# Fitting a nanobody to an acidic, partly greasy surface

The binding site on this DUF3805 domain-containing protein from Gammaproteobacteria poses two chemical problems at once. Its strands and a neighboring helix offer hydrophobic side chains for a binder to cover, but among and around them lie aspartates and glutamates, whose charges are costly to take out of water. Our binder, a nanobody of 121 residues, has to deal with both.

Target sequence: MNVLETDWWAMALPPEWWGEVDEDEDTVLVGDQDDVGCIEISTLHKADGHFDQAELLRIAGNESEAEQQWQQVELGDFRGWRAAFAEGDAAVREWYVANGSLLLFITYSCDLDNRGMDDGAVDELLDSLTTNR

Starting nanobody: EVQLVESGGGLVQAGGSLRLSCAASGFSFDVYSMDWYRQAPGKQRVVVASIRLDGITDYSNSVKGRFTISRDNAKNTVYLQMNSLKPEDTAVYYCAASFLKGRLRPPPIYWGQGTQVTVSS

A model of the two together, with the target as the first chain:
């Protein structure tokens, strides 16, 4: 079990999963060796104040293609909202979660025919999220 | 509803200055990147200045040193100070907002209606 670590957060990676961190550490890609699907984690750091749950829900409502009701979720040290939906030929899962002034926008997508194949592994990965503060 | 409303455009002599404002509402302004675009007659809309939520700015080569983008999160407003204006700066200027610029699933870009800037020689 490896640890994918950024300036702001860390996550445990099983051996068959890889992580790619952008130069600015704003966006991280995570996938498995089989290329079934891909996780994208985007990091936002609020200059002043903290994110609350109502604010996260408003952001999700503005930015997401999801038409379904958002559900509360905890991902390790982070709390927020999740939804799942189909978009064209893709199965999409989205999370808007925060801890203090730190927001993570997380997506997982795969071909619709592969829906559910990674769900257990993805849930376990995201549940390992911790802040580095 | 997300709204962006530009103001401050007009007619100005070459060498003059204008300050554009963009008032934002309907979203959490302080977590969005803000951009100014312009569209000259017969041309494509292009970005001229950007400011991230952390204050980092970027400019096109055609406006570097003459234009300054800034933001006031308390007023939900982004500004474009335009100095040393040239006739080629004549365009409709658009304010734009985006949450994140993702690699796989880019978020939508929200646009204002635009404000005309005309620089006479």
């Amino acid at each position: 079990m490896n640890v994918l670590e950024t300036d702001w957060w860390a996550m445990a990676l099983p051996p068959e999963w890889w992580g790619e961190v952008d130069e600015d550490e704003d966006t991280v890609l995570v996938g498995d060796q089989d290329d079934v699907g891909c996780i994208e984690i985007s990091t936002l750091h609020k200059a002043d104040g903290h994110f609350d749950q109502a604010e996260l829900l408003r952001i999700a409502g503005n930015e997401s293609e999801a038409e379904q009701q958002w559900q509360q979720v905890e991902l390790g040290d982070f709390r927020g909202w999740r939804a799942a939906f189909a978009e064209g030929d893709a199965a999409v899962r989205e999370w808007y979660v925060a801890n203090g002034s730190l927001l993570l926008f997380i997506t997982y997508s795969c071909d619709l025919d592969n829906r559910g194949m990674d769900d257990g592994a993805v849930d376990e990965l995201l549940d390992s999220l911790t802040t580095n503060r | 509803e997300v709204q962006l409303v530009e103001s401050g455009g007009g007619l100005v002599q070459a060498g003059g200055s204008l300050r554009l404002s963009c008032a934002a509402s309907g979203f959490s302004f302080d977590v969005y990147s803000m951009d100014w675009y312009r569209q000259a007659p017969g041309k494509q809309r292009v970005v001229v200045a950007s400011i991230r939520l952390d204050g980092i700015t970027d400019y096109s080569n055609s406006v570097k040193g003459r234009f300054t983008i800034s933001r006031d999160n308390a007023k939900n407003t982004v500004y474009l100070q335009m100095n040393s204006l040239k006739p080629e700066d004549t365009a409709v200027y658009y304010c734009a907002a985006s949450f994140l610029k993702g690699r796989l699933r880019p978020p939508p870009i929200y646009w204002g209606q635009g404000t005309q800037v005309t620089v006479s020689s």

All structures and binding effects here are computed, and none is measured. Residues are numbered sequentially along each chain, without an antibody numbering scheme. Each mutant is made from the best design so far, called the template, and compared with it.

## The nonpolar contacts of CDR3 and CDR1

The first mutant combines F99W and G102T in CDR3, the binding loop that supplies most of the interface. The binder's F99 rests against target L44, I59, E63 and L103, while its G102 only grazes target E40. Computed comparison against the target places the pair about level with the template, which stays as it is.

W99 keeps the old contacts except target L103, and T102 reaches target F105. Nearby, binder R103 settles against target E40, while binder L104 trades its packing there for target S109. Gains and losses may cancel, though the two changes cannot be judged separately.

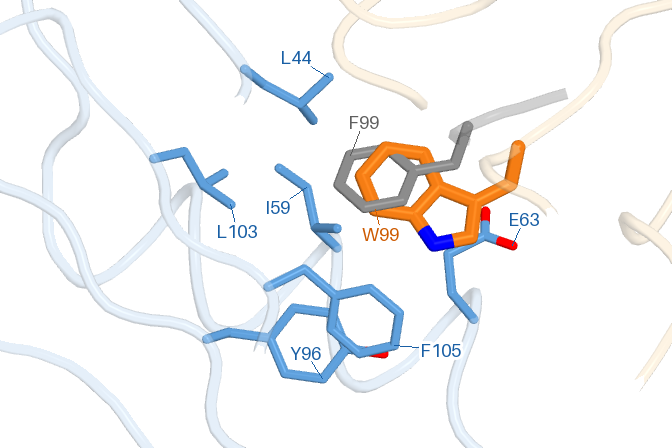
F99W is shown with the old side chain in gray, the new one in orange, and target L44, I59, E63, Y96, L103 and F105 in blue. In every panel, a dashed line is a polar contact in that particular model; the text goes by what most predictions agree on, which may be fewer bonds.

Next come V31M in CDR1 and L104E in CDR3. The binder's V31 touches target F51, and its L104 lies against target L29 and E40, with a backbone hydrogen bond to E40. The sequence containing both changes is predicted to bind far more loosely, and it is set aside.

This mutant cannot be placed reliably on the target, so its contacts are unknown. A glutamate beside target E40 would plausibly be repelled, and methionine may be too long for the valine's place. Either change, or both, could be responsible.

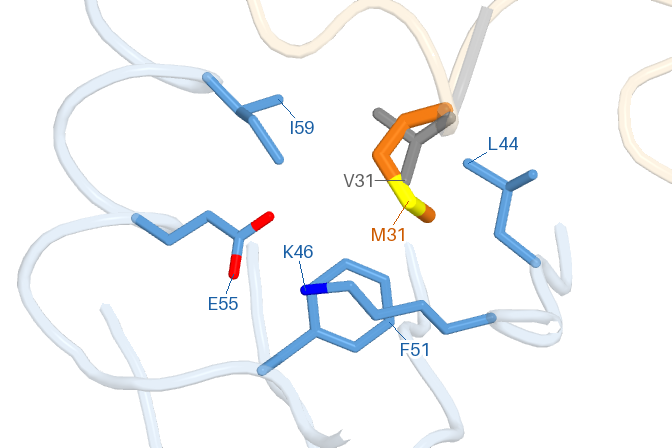
V31M, with the mutant laid onto the template's pose, is shown beside target L44, K46, F51, E55 and I59.

## CDR3 between the helix and the strands

P108K changes a residue late in CDR3, where the binder's proline just brushes E63 of the target helix. With P108K, the binder is expected to grip the target better, and this mutant becomes the template.

K108 donates a hydrogen bond to the backbone of target N62. Elsewhere, binder F99 picks up target Y96 and binder L100 loses target F105. The likely advantage is reach, since lysine carries a hydrogen bond donor on a long, flexible arm and proline has no donor at all. A positive charge should also suit this acidic neighborhood.

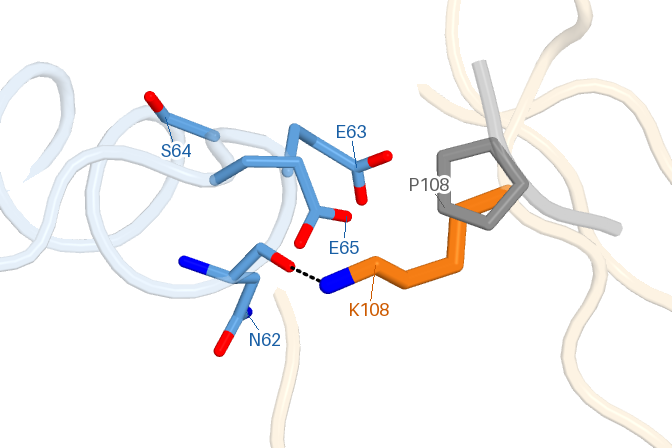
P108K is shown beside target N62, E63, S64 and E65.

K101N replaces a CDR3 lysine that only skims target T27 and S42. This change leaves predicted affinity essentially as it is, so the template keeps its lysine.

N101 retains a faint contact with target T27, while binder L100 regains target F105 and binder R103 meets target L29. Neither side chain at position 101 engages the target much in these models, which probably explains the indifference.

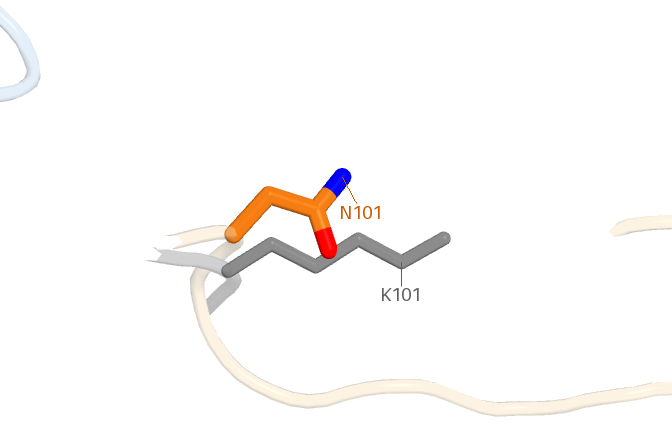
K101N is shown with no target residue near enough to be drawn.

One position along, G102R puts an arginine where the binder's glycine makes only glancing contact with target T27, E40 and S42. The modelled complex with G102R is likely tighter than the template's, and the change is carried forward.

R102 lies against target E40, F105 and T107, forms a salt bridge with E40, and hydrogen bonds to S42 and T107. Binder L100 also contacts target F105 and binder K108 pairs with target E65, although binder S28 and F99 lose their packing against target E55 and Y96, respectively. Arginine seems to answer both demands of the site: its hydrocarbon stem can cover nonpolar surface while its charged tip satisfies a carboxylate and nearby hydroxyls.

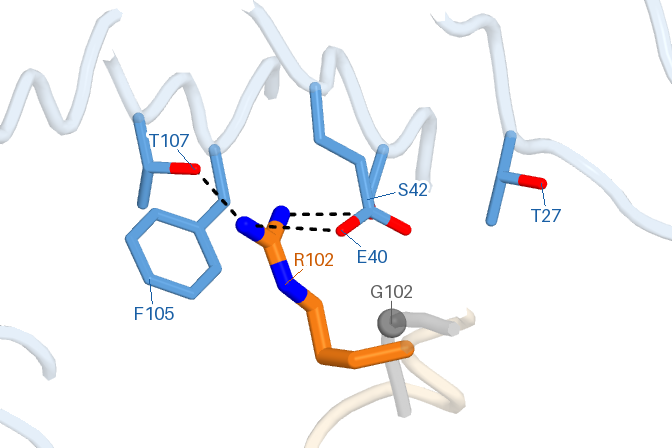
G102R is shown with target T27, E40, S42, F105 and T107.

F99M and L100Y alter neighboring CDR3 residues. The phenylalanine sits against target L44, I59, E63 and L103, and the leucine against target S42, L44 and F105. The prediction places this pair below the template, and neither change is kept.

M99 loses target L103, while Y100 adds that same residue to the leucine's contacts. The same target residues are thus covered, but perhaps less snugly. Methionine is more flexible than a phenyl ring, and tyrosine brings a hydroxyl into largely nonpolar surroundings. This mutant cannot tell us which matters.

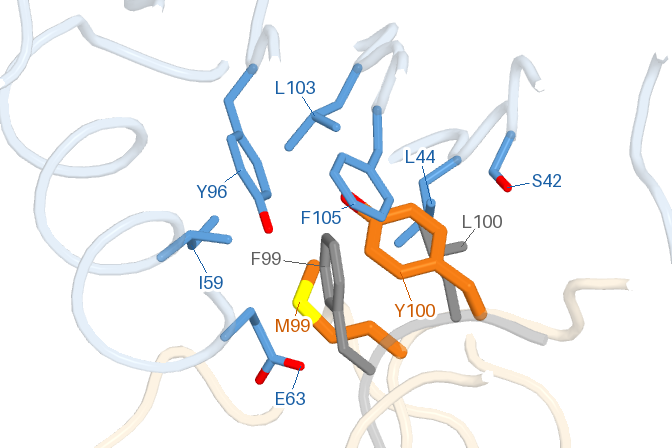
F99M and L100Y are shown with target S42, L44, I59, E63, Y96, L103 and F105.

## CDR2 and CDR3 along the strands

The next mutant joins L53H in CDR2 with R103I in CDR3. The binder's L53 touches target L44. Its R103 forms a salt bridge with target E20, leans on T27 and makes a backbone hydrogen bond to E40. The sequence containing these changes is predicted to bind more tightly, and both enter the template.

H53 stays against target L44 and adds a hydrogen bond to the backbone of target H45. I103 gives up the salt bridge but keeps the backbone bond and covers both T27 and L29 of the target. Binder F99, meanwhile, loses target L44. The benefit could come from the added hydrogen bond, from a branched hydrophobic residue fitting the strand surface, or from both.

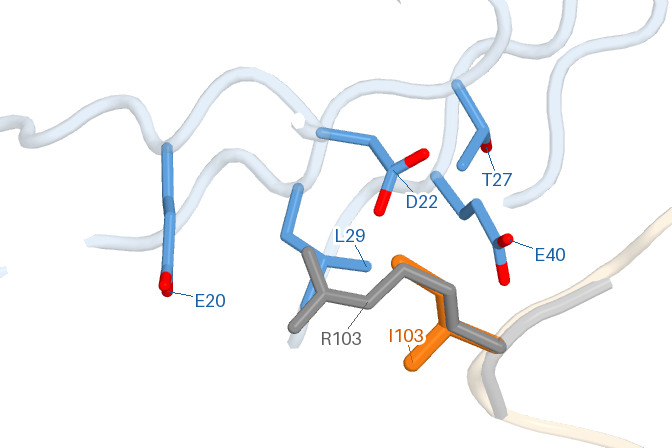
R103I is shown with target E20, D22, T27, L29 and E40.

R102W exchanges one large CDR3 side chain for another. The arginine covers target E40, F105 and T107, with a salt bridge to E40 and hydrogen bonds to S42, T107 and the F105 backbone. With R102W, the binder's predicted grip is worse, so arginine stays.

W102 covers the same residues but makes none of those polar interactions, and binder I103 slips off target L29. This suggests that filling the space is not enough, and that much of arginine's value lies in its charge and hydrogen bonds.

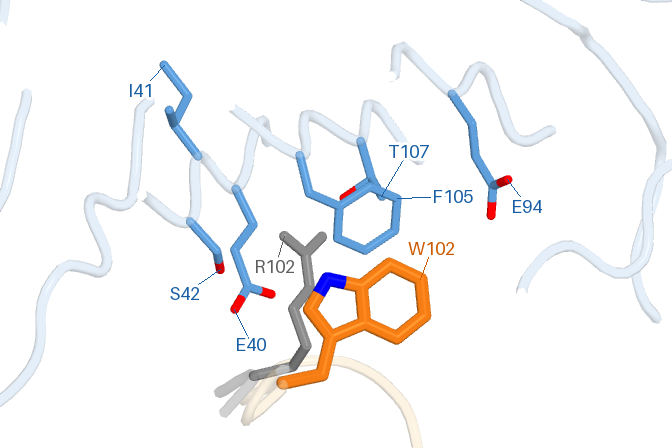
R102W is shown with target E40, I41, S42, E94, F105 and T107.

## Around the target's carboxylates

In CDR1, D30Y replaces a binder aspartate that sits close to the like charge of target E55. The change weakens predicted affinity and is not kept.

Y30 hydrogen bonds to target K46 and E55 and rests against K46, which looks attractive in isolation. However, binder V31 loses its own contact with K46, and binder H53 loses its bond to the backbone of target H45. The tyrosine may make its contacts at the expense of more useful ones nearby.

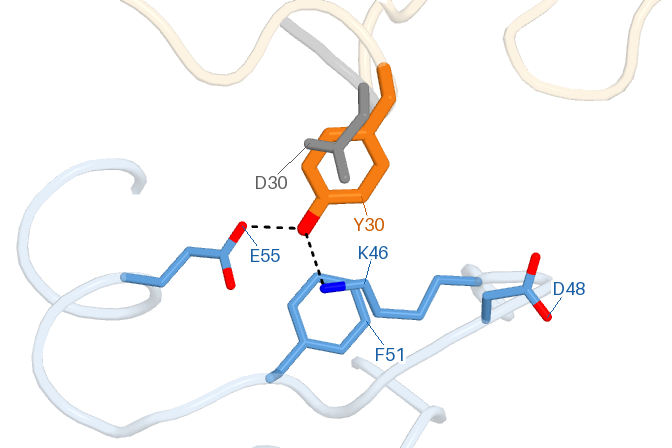
D30Y is shown with target K46, D48, F51 and E55.

R102G with L104R in effect moves an arginine along CDR3. In the template, R102 holds its network with target E40, S42, F105 and T107, while L104 touches target L29, C38 and E40. The computed complex with this pair is likely looser than the template's, so the template stands.

G102 hardly reaches the target. R104 keeps target C38 and E40, including the backbone bond, but loses L29 and forms no salt bridge, while binder F99 gains target Y96. Given the earlier G102R result, losing that arginine probably explains at least part of the drop, and a positive charge nearby does not appear to replace it.

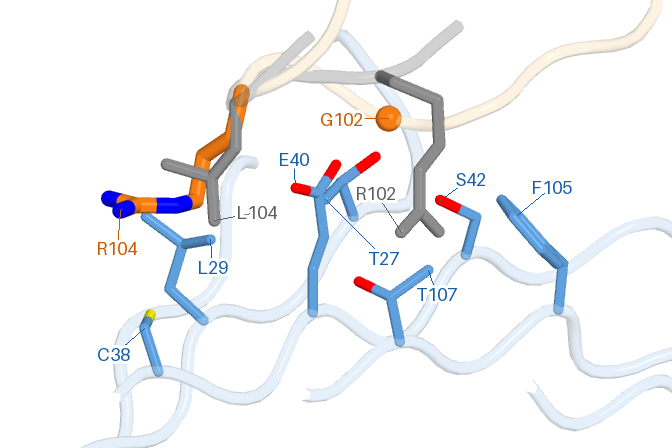
R102G and L104R are shown with target T27, L29, C38, E40, S42, F105 and T107.

K101Y revisits the CDR3 lysine, which in the current template forms salt bridges with D22 and D24 of a target loop. Modelling places K101Y about level with the template, and the lysine is retained.

Y101 lies against target E25 and T27 instead. Binder F99 gains target F105, and binder R102 adds a hydrogen bond to the backbone of target E40. Salt bridges to a loop often compete with water, so these may be worth little, or the new contacts may make up for them.

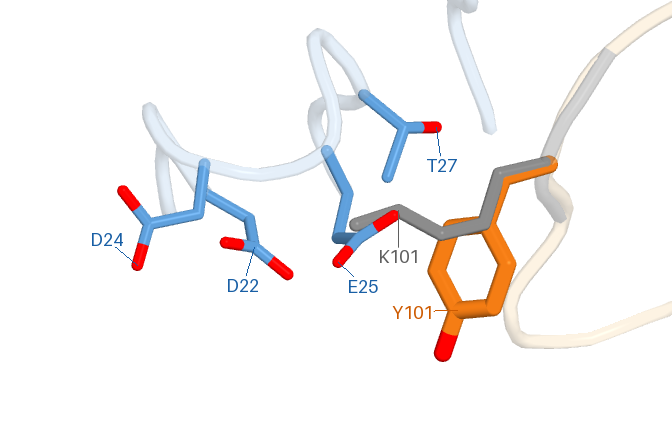
K101Y is shown with target D22, D24, E25 and T27.

## The backbones of CDR1 and CDR3

G26N adds a side chain to a CDR1 glycine whose backbone hydrogen bonds to target N62. The sequence containing G26N is expected to bind more loosely, and the glycine stays.

N26 has no lasting contact with the target, and binder V31 loses target K46, although binder F99 gains target F105. Glycine allows backbone shapes that other residues adopt less easily, so the change may shift the loop away from its hydrogen bond.

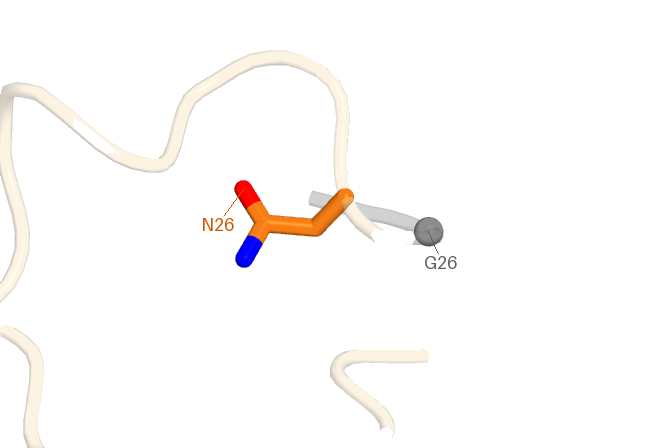
G26N is shown with no target residue within drawing distance.

K101P puts a backbone-constraining ring in place of the binder lysine that pairs with target D22 and D24. With K101P, the binder is predicted to grip about as well as before, and the template is unchanged.

P101 only brushes target E25, T27 and S42. Binder F99 gains target F105, and binder L104 no longer nestles against target E40. With asparagine, tyrosine and proline all roughly matching lysine, the simplest reading is that this side chain contributes little.

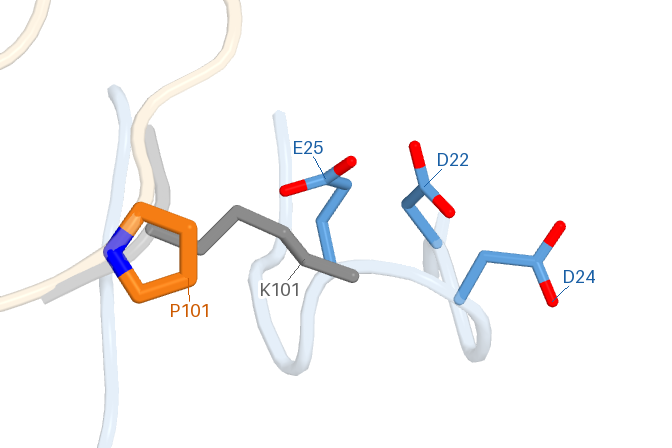
K101P is shown with target D22, D24 and E25.

## Side chains facing the helix

V31Y enlarges the CDR1 valine, which now touches target L44, K46 and F51. This change greatly weakens predicted affinity, and the template keeps valine.

Y31 retains those neighbors, reaches target E55 and I59, and hydrogen bonds to K46 and E55. Binder D30 is also no longer close to the charge of target E55. Yet binder H53 loses its bond to target H45, and binder L100 loses target L44, which binder F99 picks up. The ring may wedge into a space suited to something smaller and displace the other loops. As with D30Y, extra contacts at one residue need not improve the whole interface.

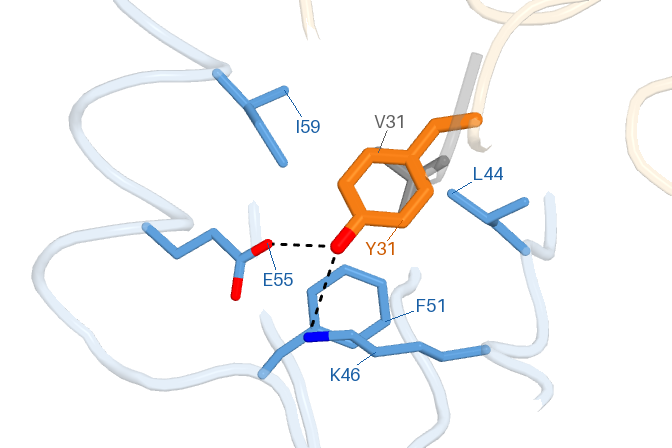
V31Y is shown with target L44, K46, F51, E55 and I59.

F99Y adds a hydroxyl to the CDR3 ring that sits against target I59, E63 and L103. The modelled complex with F99Y is likely far looser than the template's, and the change is dropped.

Y99 touches the same residues, and binder R105 gains target V92, so the contacts do not explain the result. One possibility is that the hydroxyl gives up water without finding a hydrogen bond partner.

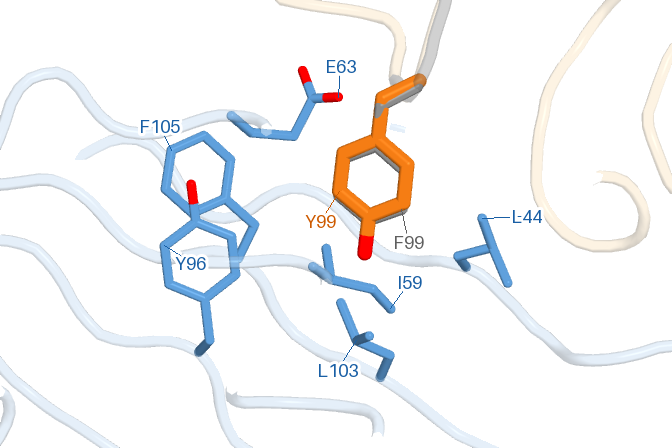
F99Y is shown with target L44, I59, E63, Y96, L103 and F105.

## The whole interface

The best design of the series carries L53H, G102R, R103I and P108K. It is predicted to bind far better than the starting nanobody, and its interface is modelled with confidence.

Final sequence: EVQLVESGGGLVQAGGSLRLSCAASGFSFDVYSMDWYRQAPGKQRVVVASIRHDGITDYSNSVKGRFTISRDNAKNTVYLQMNSLKPEDTAVYYCAASFLKRILRPPKIYWGQGTQVTVSS

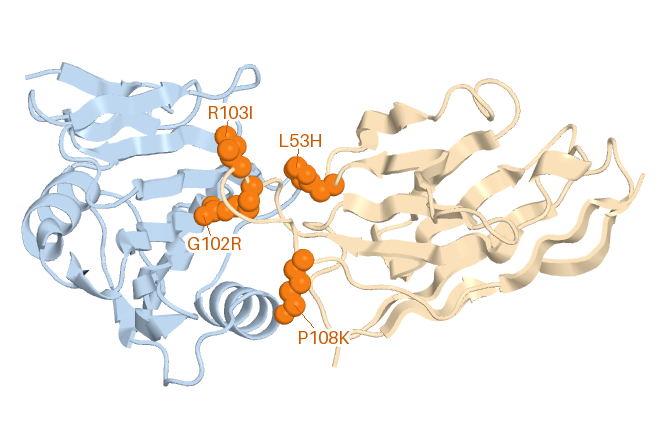
The final complex is shown with the target in pale blue, the binder in pale orange, and the side chains that differ from the start as orange spheres.

The predictions favor a CDR3 that covers nonpolar surface while satisfying the polar groups around it. The clearest preferences are arginine at binder position 102, engaging target E40, S42 and T107, and lysine at 108, reaching target N62 and E65. Phenylalanine is favored at binder 99, a compact valine at 31 and glycine at 26. Histidine at 53 and isoleucine at 103 are supported as a pair, and the hydrophobic leucines at 100 and 104 look worth keeping, though neither is changed alone.

Binder position 101 tolerates very different residues. Elsewhere, the predictions argue against tyrosine at binder 30, 31 or 99, against bulk without arginine's polar bonds at 102, and against gaining local contacts at the cost of those the neighboring loops already make.